Scientist: The target is a polyketide cyclase / dehydrase and lipid transport protein from Calidithermus.

Target sequence: MYVAEASVGVEASVQEAWAFVSNYQNFDRFMSNVREVRKLDENTSEWHLAGPLGIPVSWKAVTKTFEPPSTLAWESLEGSIKTRGFITVRPEGTGSRITVHVEYDPPGGAIGEAFASVFKDPQKMLEHDLEKLGALLSGHPVEARGKTT

Starting minibinder: SPKVDLSKLSREEKRILLDIMAQPAAIFGLAGAFDDEDYDDEDYKEDVQLFKDTMKQLIKDLQ

This is the structural model for those sequences.
């Protein structure tokens, strides 16, 4: 089980921050490799990405919790690896704090060993993405806060 | 670390590996991590490059 969690303060209201992170159509504005998110049914979406070299990749997710304006949780559909996560939005000062938590449970054996050898710092990757999200919502650079140990 | 040795993986194992790498790429390697060349941390920069190169090789092997 690998876990990454980080948060960023943004100069946007809870309502504005929530509207942004809960709407799939906004993800390409801060997730540069997202080409399309398709709604497959009420709780299921399919994500189409431009991977490295621009090669298309895709995956599917099911929404587990949707509690506007504060909480969105998801899990991947059944496959080789289970991932799950949540996004929360809470008031902070005159703005908001966005928290993202992601878990993933890679397979064992040769596949799991290969995956672990190439995916070494998910925490830093998450912090980078949150800084981009926060800068987009604040209109200036911001710093992500990692999980306190 | 050295490059990942993909030669011991079957074609189906390579396909599974590519599939499970795609989900972190969507979640973690997102708006800037794979597109941003200006990392101050050399070890992190090498880790990101290794991830990208491995995906490239898997895609090539599966064509």
């Amino acid at each position: 089980m690998y876990v990454a969690e980080a948060s960023v303060g943004v100069e946007a209201s809870v309502q504005e921050a929530w509207a942004f992170v809960s709407n799939y159509q906004n993800f390409d504005r801060f997730m540069s490799n997202v080409r399309e998110v398709r709604k497959l049914d009420e709780n299921t979406s399919e994500w189409h990405l431009a991977g490295p070299l621009g090669i298309p990749v895709s995956w599917k997710a099911v929404t587990k919790t949707f509690e506007p304006p504060s909480t969105l949780a998801w899990e991947s559909l059944e496959g080789s690896i289970k991932t799950r996560g949540f996004i929360t939005v809470r008031p902070e000062g005159t703005g908001s704090r966005i928290t993202v938590h992601v878990e993933y449970d890679p397979p064992g054996g040769a596949i799991g060993e290969a995956f672990a050898s190439v995916f070494k710092d998910p925490q830093k990757m998450l912090e980078h993405d949150l800084e981009k999200l926060g800068a987009l919502l604040s209109g200036h650079p911001v710093e992500a806060r990692g999980k306190t140990t | 670390s050295p490059k990942v040795d993909l030669s011991k993986l079957s074609r189906e194992e390579k396909r599974i590996l590519l599939d499970i790498m795609a989900q972190p790429a969507a979640i973690f390697g997102l708006a800037g991590a794979f597109d941003d060349e200006d990392y101050d941390d050399e070890d992190y920069k090498e880790d990101v490059q290794l991830f990208k190169d491995t995906m490239k090789q898997l895609i090539k092997d599966l064509q």

All structures and binding effects here are computed predictions, not measurements.

The first step swaps the binder's loop residue Leu30, which only grazes the target's Met31, Ser32 and Asn33. Tell me what Leu30Met does to affinity.

Colleague: Predicted affinity is essentially unchanged, so the starting design remains the current lead. Met30 reaches the target's Phe119 and Met125, but binder Phe28 loses that Phe119, so the changes may cancel.

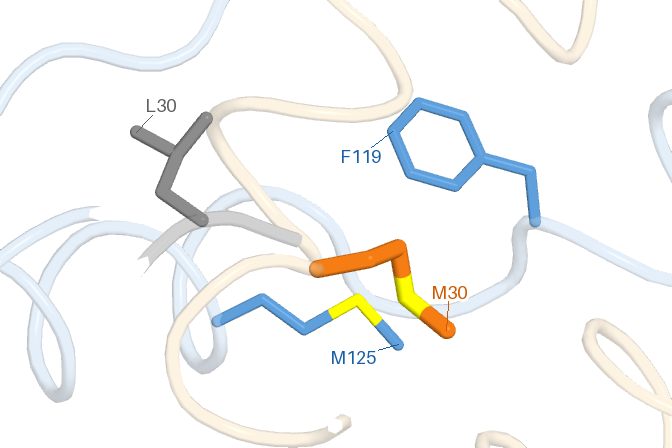
Leu30Met by the target's Phe119 and Met125, with the old side chain gray, the new one orange and target residues blue. Only one of the repeated predictions is pictured each time, with dashes for its possible hydrogen bonds; a bond that most other predictions lack is treated as absent in the text.

Scientist: Phe51, in the binder's second helix, rests on the target's Val118 and Phe119. How does Phe51Leu stack up against the current lead?

Colleague: Behind it, in the prediction. Leucine keeps both partners and adds target Pro52, but the pose shifts and binder Met21, Phe28 and Leu50 lose contacts. The larger ring may help seat the binder.

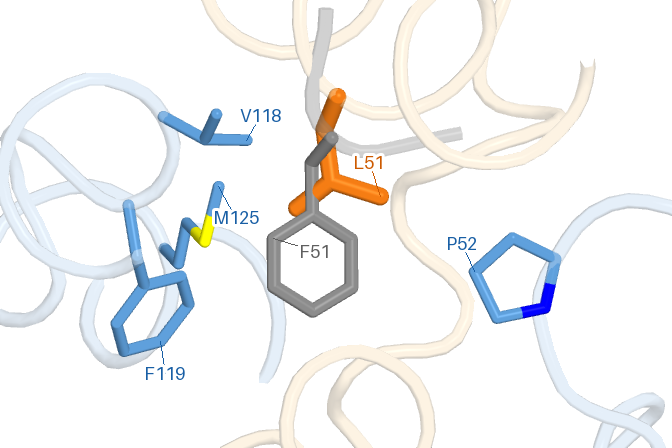
Phe51Leu with the target's Pro52, Val118, Phe119 and Met125.

Scientist: Binder Ala31 touches target Met31, Asp47 skims target Val118 and Lys120, and Thr54 sits on that valine. With Ala31Ile, Asp47Gln and Thr54Ile, does the binder hold on more tightly?

Colleague: Seemingly not; its predicted grip loosens, and no reliable pose emerges. Isoleucine might crowd the loop at 31, but no swap can be singled out.

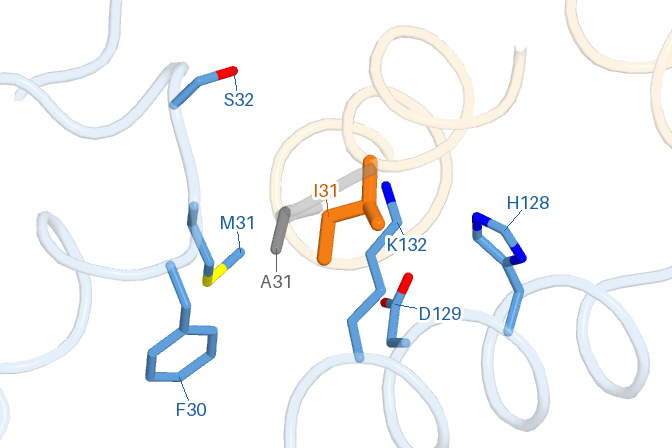
Ala31Ile near the target's Met31, His128 and Asp129.

Scientist: Binder Ser1 has no lasting contact, Leu17 in the first helix covers target Ile111, Ala114 and Phe115, and Leu50 meets target Val118. Claim: Ser1Asp, Leu17Met and Leu50Val make a better binder. Agree?

Colleague: Disagree; it is predicted to bind worse. Asp1 stays free, Met17 keeps only Ala114, and Val50 hardly reaches Val118. Thinner coverage of that nonpolar patch is a plausible cause.

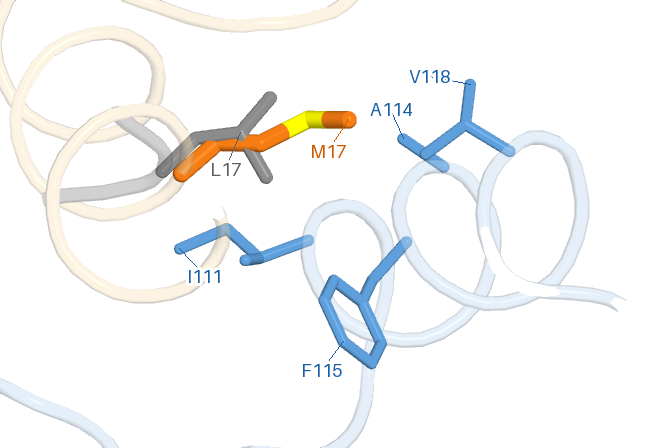
Leu17Met with the target's Ile111, Ala114, Phe115 and Val118.

Scientist: The binder's Met21 lies against target Phe115 and Val118. Tell me what Met21Phe does to affinity.

Colleague: Lowers it, by prediction, and leaves the binder's placement uncertain. A rigid ring may not fit where a flexible methionine does.

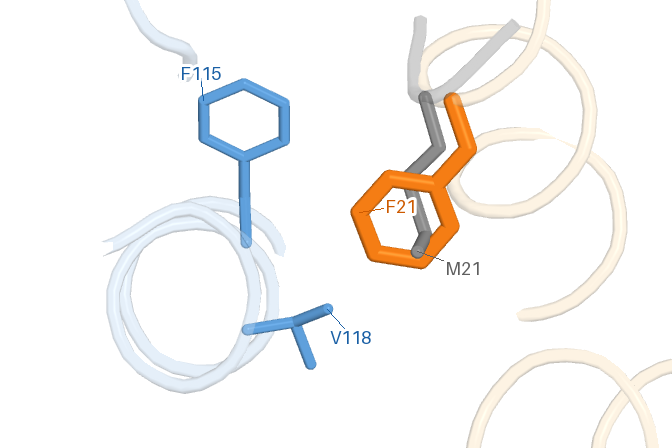
Met21Phe beside the target's Phe115 and Val118.

Scientist: Ala25, in the binder's first helix, just brushes target Asn33. How does Ala25Ser compare?

Colleague: Ahead in predicted binding, so it becomes the current lead. Ser25 and binder Phe34 now meet target Pro52, binder Pro24 reaches target Tyr104, and binder Gly29 makes a backbone hydrogen bond to target Asp129. Serine shows no hydrogen bond to the target itself, so subtle reseating may explain the gain.

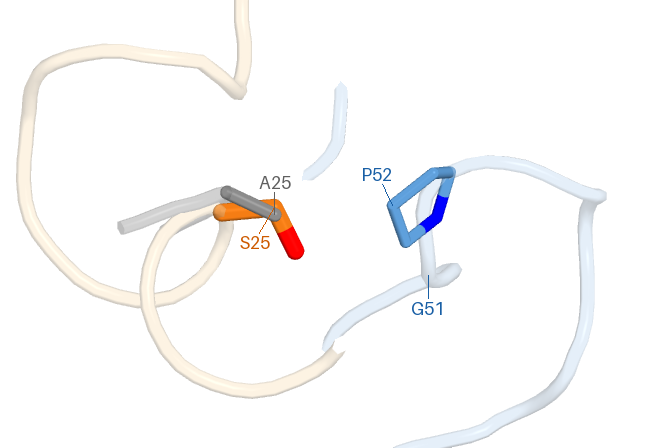
Ala25Ser next to the target's Gly51 and Pro52.

Scientist: In this lead, binder Phe28 contacts target Val102 and Leu126. Does Phe28Val hold on more tightly?

Colleague: Seemingly not; the modelled grip stays similar, and Phe28 stays. Valine meets target Phe119 and Met125 instead, while neighbouring binder residues change partners. That repacking may compensate for the missing ring.

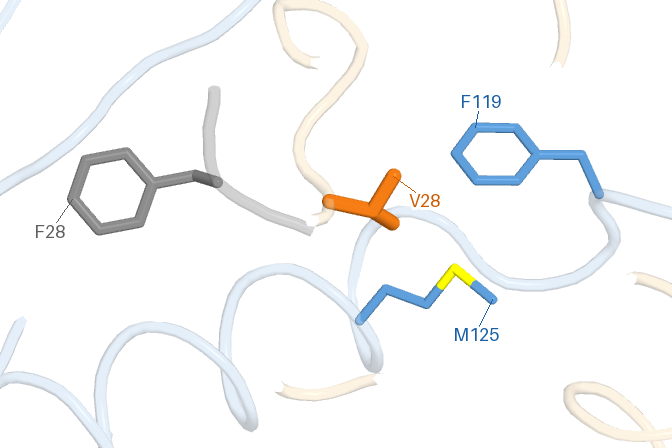
Phe28Val with the target's Phe119 and Met125.

Scientist: Binder Leu9 touches target Ala110, Ile16 touches target Ile111, and Phe51 touches target Val118 and Phe119. Claim: Leu9Glu, Ile16Val and Phe51Tyr improve binding. Agree?

Colleague: Disagree; predicted binding is far worse, with no dependable pose. A charge, a shorter side chain and a hydroxyl all arrive at nonpolar contacts, and any could be responsible.

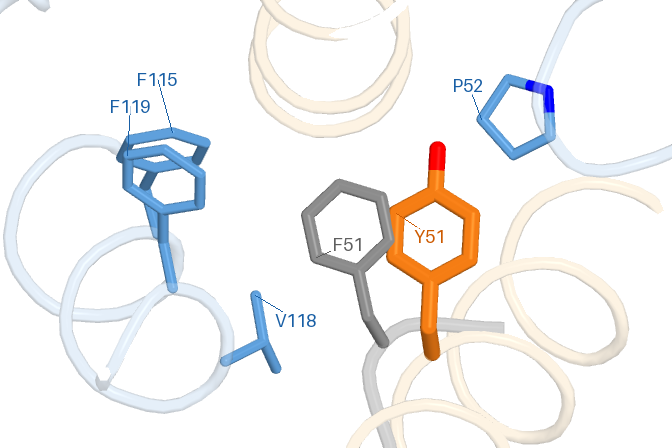
Phe51Tyr laid onto the earlier design's pose, near the target's Pro52, Phe115, Val118 and Phe119.

Scientist: Binder Arg11 has no stable partner, Pro24 meets target Tyr104, Phe115 and Phe119, and Leu30 grazes target Asn33 and Asp129. Tell me what Arg11Lys, Pro24Met and Leu30Ile do to affinity.

Colleague: They raise predicted affinity greatly, and all three join Ser25 in the current lead. Lys11 stays free, while Met24 keeps proline's partners and adds target Ile81. Ile30 nestles against target Phe27, Val34 and Trp47, and its backbone hydrogen-bonds to Asp129. Binder Ala33 also bonds to that aspartate, though Gly29 lets go. Fuller hydrophobic packing and a better-anchored loop probably help, but the credit can't be divided.

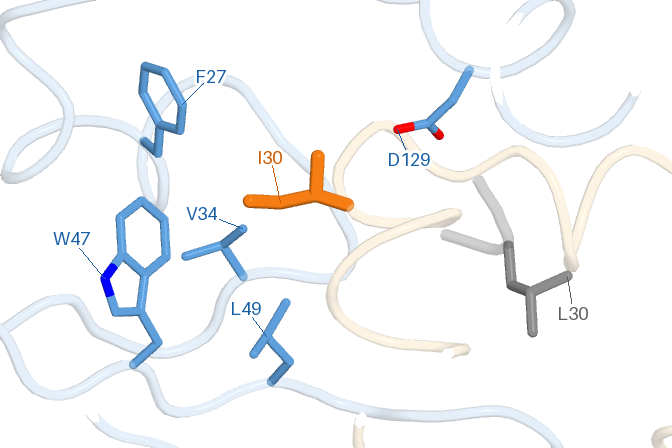
Leu30Ile among the target's Phe27, Val34, Trp47, Leu49 and Asp129.

Scientist: Binder Phe28 now fills a pocket including target Ala4, Val102, Tyr104, Phe119 and Pro122. Ile30 has those new partners, and Phe51 touches target Pro52, Val118 and Phe119. How do Phe28Met, Ile30Val and Phe51Leu stack up?

Colleague: Behind the current lead, as modelled. Met28 loses Phe119 and Pro122, Val30 trades its hydrophobic cluster for target Met31, and Leu51 loses Pro52. Looser filling probably costs binding, and Phe51Leu was already unfavorable alone.

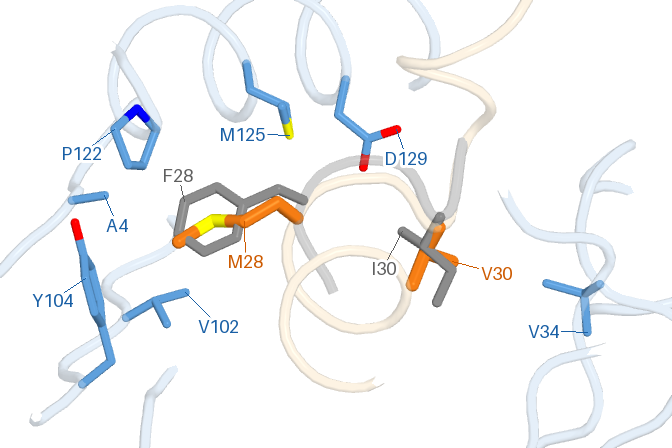
Phe28Met and Ile30Val with the target's Val34, Val102, Tyr104, Met125 and Asp129.

Scientist: Binder Leu17 now leans on target Phe115. Does Leu17Lys grip more tightly?

Colleague: Seemingly not; the predicted grip loosens sharply. Lysine hydrogen-bonds to the backbone of target Ala114 but leaves Phe115, and binder Gln23 and Leu50 lose contacts. One hydrogen bond probably can't repay putting a charge on this greasy surface.

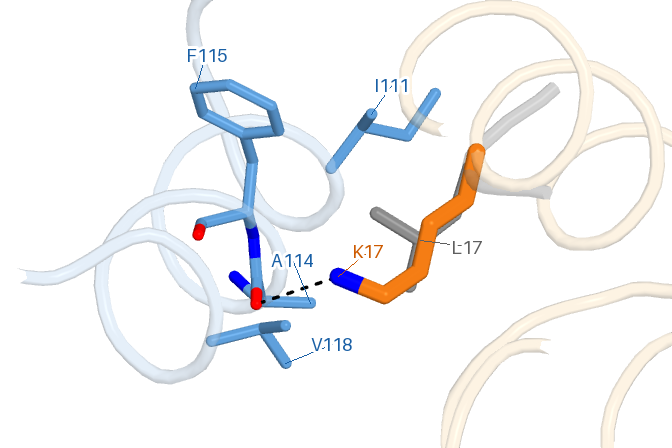
Leu17Lys by the target's Ile111, Ala114, Phe115 and Val118.

Scientist: Met55, in the binder's second helix, touches target Pro52. Claim: Met55Leu binds better. Agree?

Colleague: Disagree; it's predicted to be about equal and isn't kept. Leucine adds target Leu53 and Ile55, while binder Gln23 loses its hydrogen bond to target Ile81. Either nonpolar side chain seems adequate here.

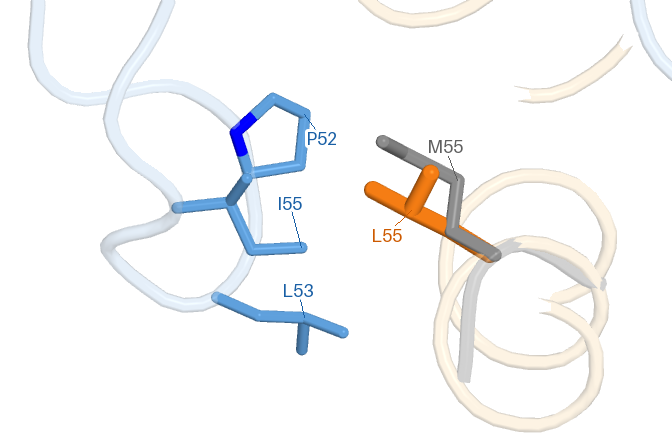
Met55Leu against the target's Pro52, Leu53 and Ile55.

Scientist: Binder Ile16 touches target Ile111, Ile20 meets target Ser80, Ile81, Pro107 and Phe115, and Phe28 occupies its pocket. Tell me what Ile16Arg, Ile20Lys and Phe28Tyr do to affinity.

Colleague: They lower it steeply in the prediction. Arg16 scarcely reaches Ile111, Lys20 lies among hydrophobic residues, and Tyr28 keeps only target Phe119. Shielding polar groups from water is costly, which could apply to any of them.

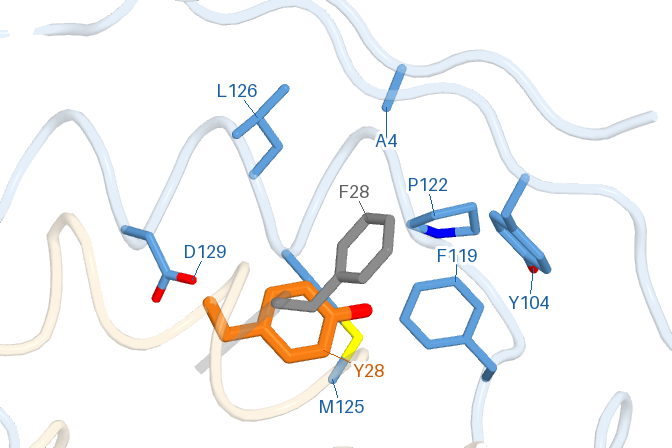
Phe28Tyr near the target's Ala4, Tyr104, Phe119, Pro122 and Met125.

Scientist: The binder's Ala22 sits on target Val57. How does Ala22Val compare with the current lead?

Colleague: Roughly level in computed binding, so alanine stays. Valine touches the same residue, suggesting room for a little bulk but no reward for it.

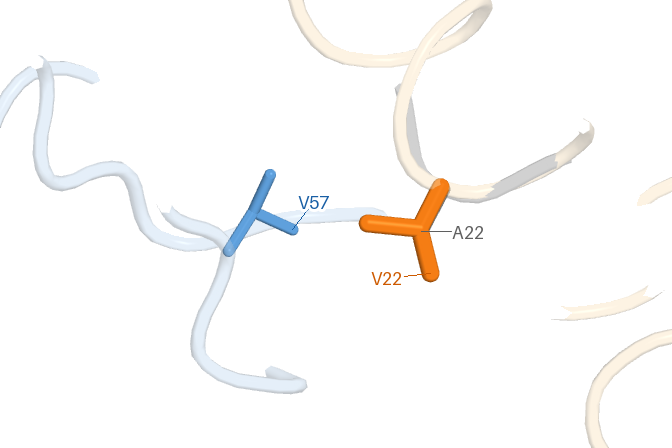
Ala22Val beside the target's Val57.

Scientist: Binder Leu17 and Met24 share target Phe115, Met24 also meets target Ile81, Tyr104 and Phe119, and Met55 rests on target Pro52. Do Leu17Ala, Met24Ala and Met55His tighten the hold?

Colleague: Seemingly not; the predicted hold is much weaker, and the pose can't be trusted. Two alanines remove hydrophobic bulk and histidine adds polarity, but their separate effects are unknown.

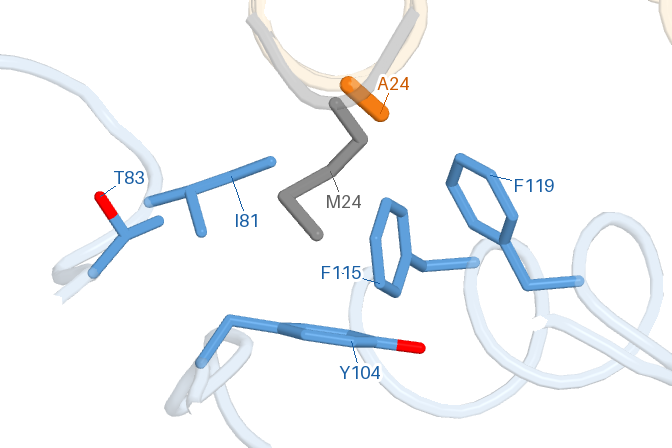
Met24Ala with the target's Ile81, Thr83, Tyr104, Phe115 and Phe119.

Scientist: Binder Ala26 touches target Leu49, Asp41 forms a salt bridge with target Lys124, and Met55 touches target Pro52. Claim: Ala26Lys, Asp41Glu and Met55Leu bind better. Agree?

Colleague: Disagree; modelled binding is worse. Lys26 and Leu55 keep those partners, but Glu41 loses the bridge and approaches the like-charged target Glu131. Met55Leu was neutral alone, so suspicion falls on the other two.

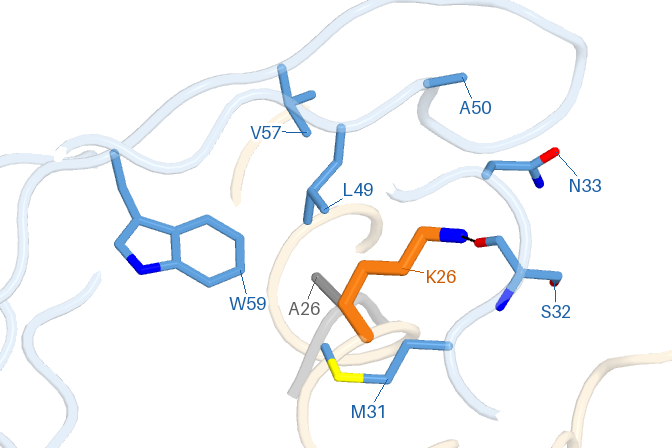
Ala26Lys near the target's Leu49, Val57 and Trp59.

Scientist: Binder Gln23 lies against target Ile81 and hydrogen-bonds to its backbone. Tell me what Gln23Arg does to affinity.

Colleague: Lowers it, as computed. Arginine touches target Gly79 and Ile81 without that bond, and binder Ile30 and Ala31 lose their backbone bonds to target Asp129. The longer, charged side chain may unsettle the loop from a distance.

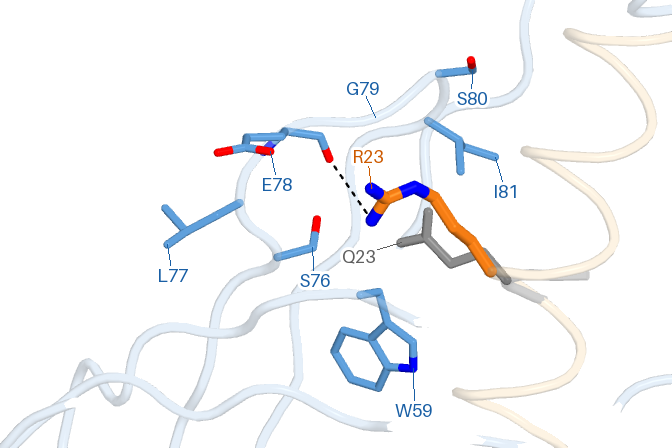
Gln23Arg by the target's Gly79, Ser80 and Ile81.

Scientist: Binder Leu17 contacts target Phe115, Gln23 bonds to target Ile81, and Lys52 touches target Leu53. How do Leu17Phe, Gln23Lys and Lys52Arg stack up?

Colleague: Far behind in predicted binding. Phe17 adds target Ile111 and Ala114, but Lys23 meets target Trp59 and Ile81 without the hydrogen bond, and Arg52 has no steady partner. The same two loop bonds to target Asp129 disappear, echoing Gln23Arg, though all three swaps could contribute.

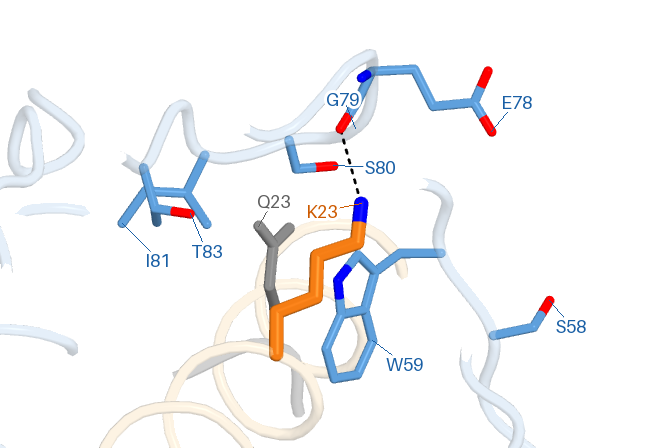
Gln23Lys near the target's Trp59, Ser80 and Ile81.

Scientist: Binder Asp41 pairs with target Lys124, Tyr44 lies on target Lys124, Met125 and His128, and Phe51 meets target Pro52, Val118 and Phe119. Do Asp41Phe, Tyr44Phe and Phe51Leu grip more tightly?

Colleague: Seemingly not; the predicted grip loosens. Phe44 keeps tyrosine's partners, but Phe41 gives up the salt bridge and Leu51 loses Pro52. Either loss could matter.

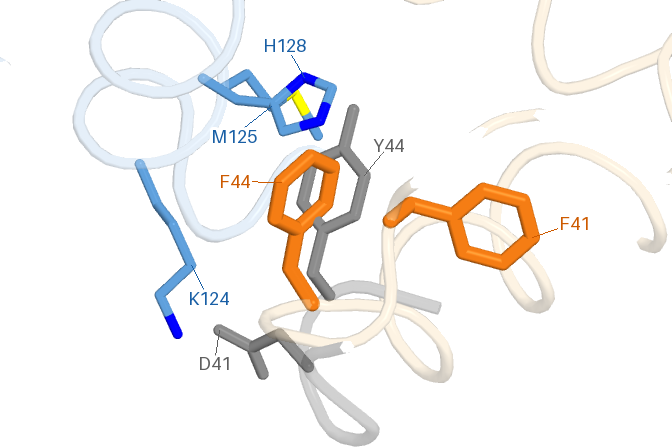
Tyr44Phe and Asp41Phe with the target's Lys124, Met125 and His128.

Scientist: Which design is best overall?

Colleague: The one carrying Arg11Lys, Pro24Met, Ala25Ser and Leu30Ile. It is predicted to bind far better than the start, with a confidently modelled interface.

Final minibinder: SPKVDLSKLSKEEKRILLDIMAQMSAIFGIAGAFDDEDYDDEDYKEDVQLFKDTMKQLIKDLQ

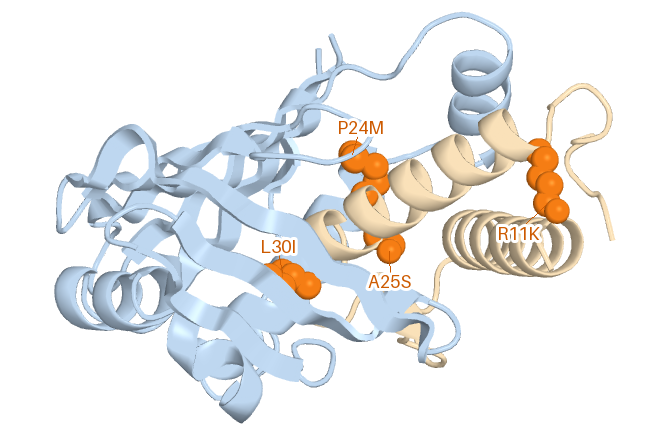
The final complex, with the target pale blue, the binder pale orange and the changed side chains as orange spheres.

Scientist: What does this target want from a binder?

Colleague: The predictions favor broad hydrophobic coverage. Binder Leu17, Ile20, Met21, Met24 and Phe51 cover the target surface around Phe115, Val118 and Phe119, while Ile30 reaches target Phe27, Val34 and Trp47. The support for Met24 and Ile30 comes from combined swaps. Binder Phe28 fills a nonpolar pocket, although valine does as well in an earlier lead, and positions 22 and 55 tolerate modest nonpolar changes.

They also favor serine at binder position 25 and a few polar anchors: Gln23 to the target's Ile81 backbone, the loop backbone from 30 to 33 to target Asp129, and probably Asp41 to target Lys124. They disfavor lysine at 17, a phenyl ring at 21, arginine at 23 and leucine at 51. Less certainly, they argue against putting charges on the other hydrophobic contacts or trimming several at once.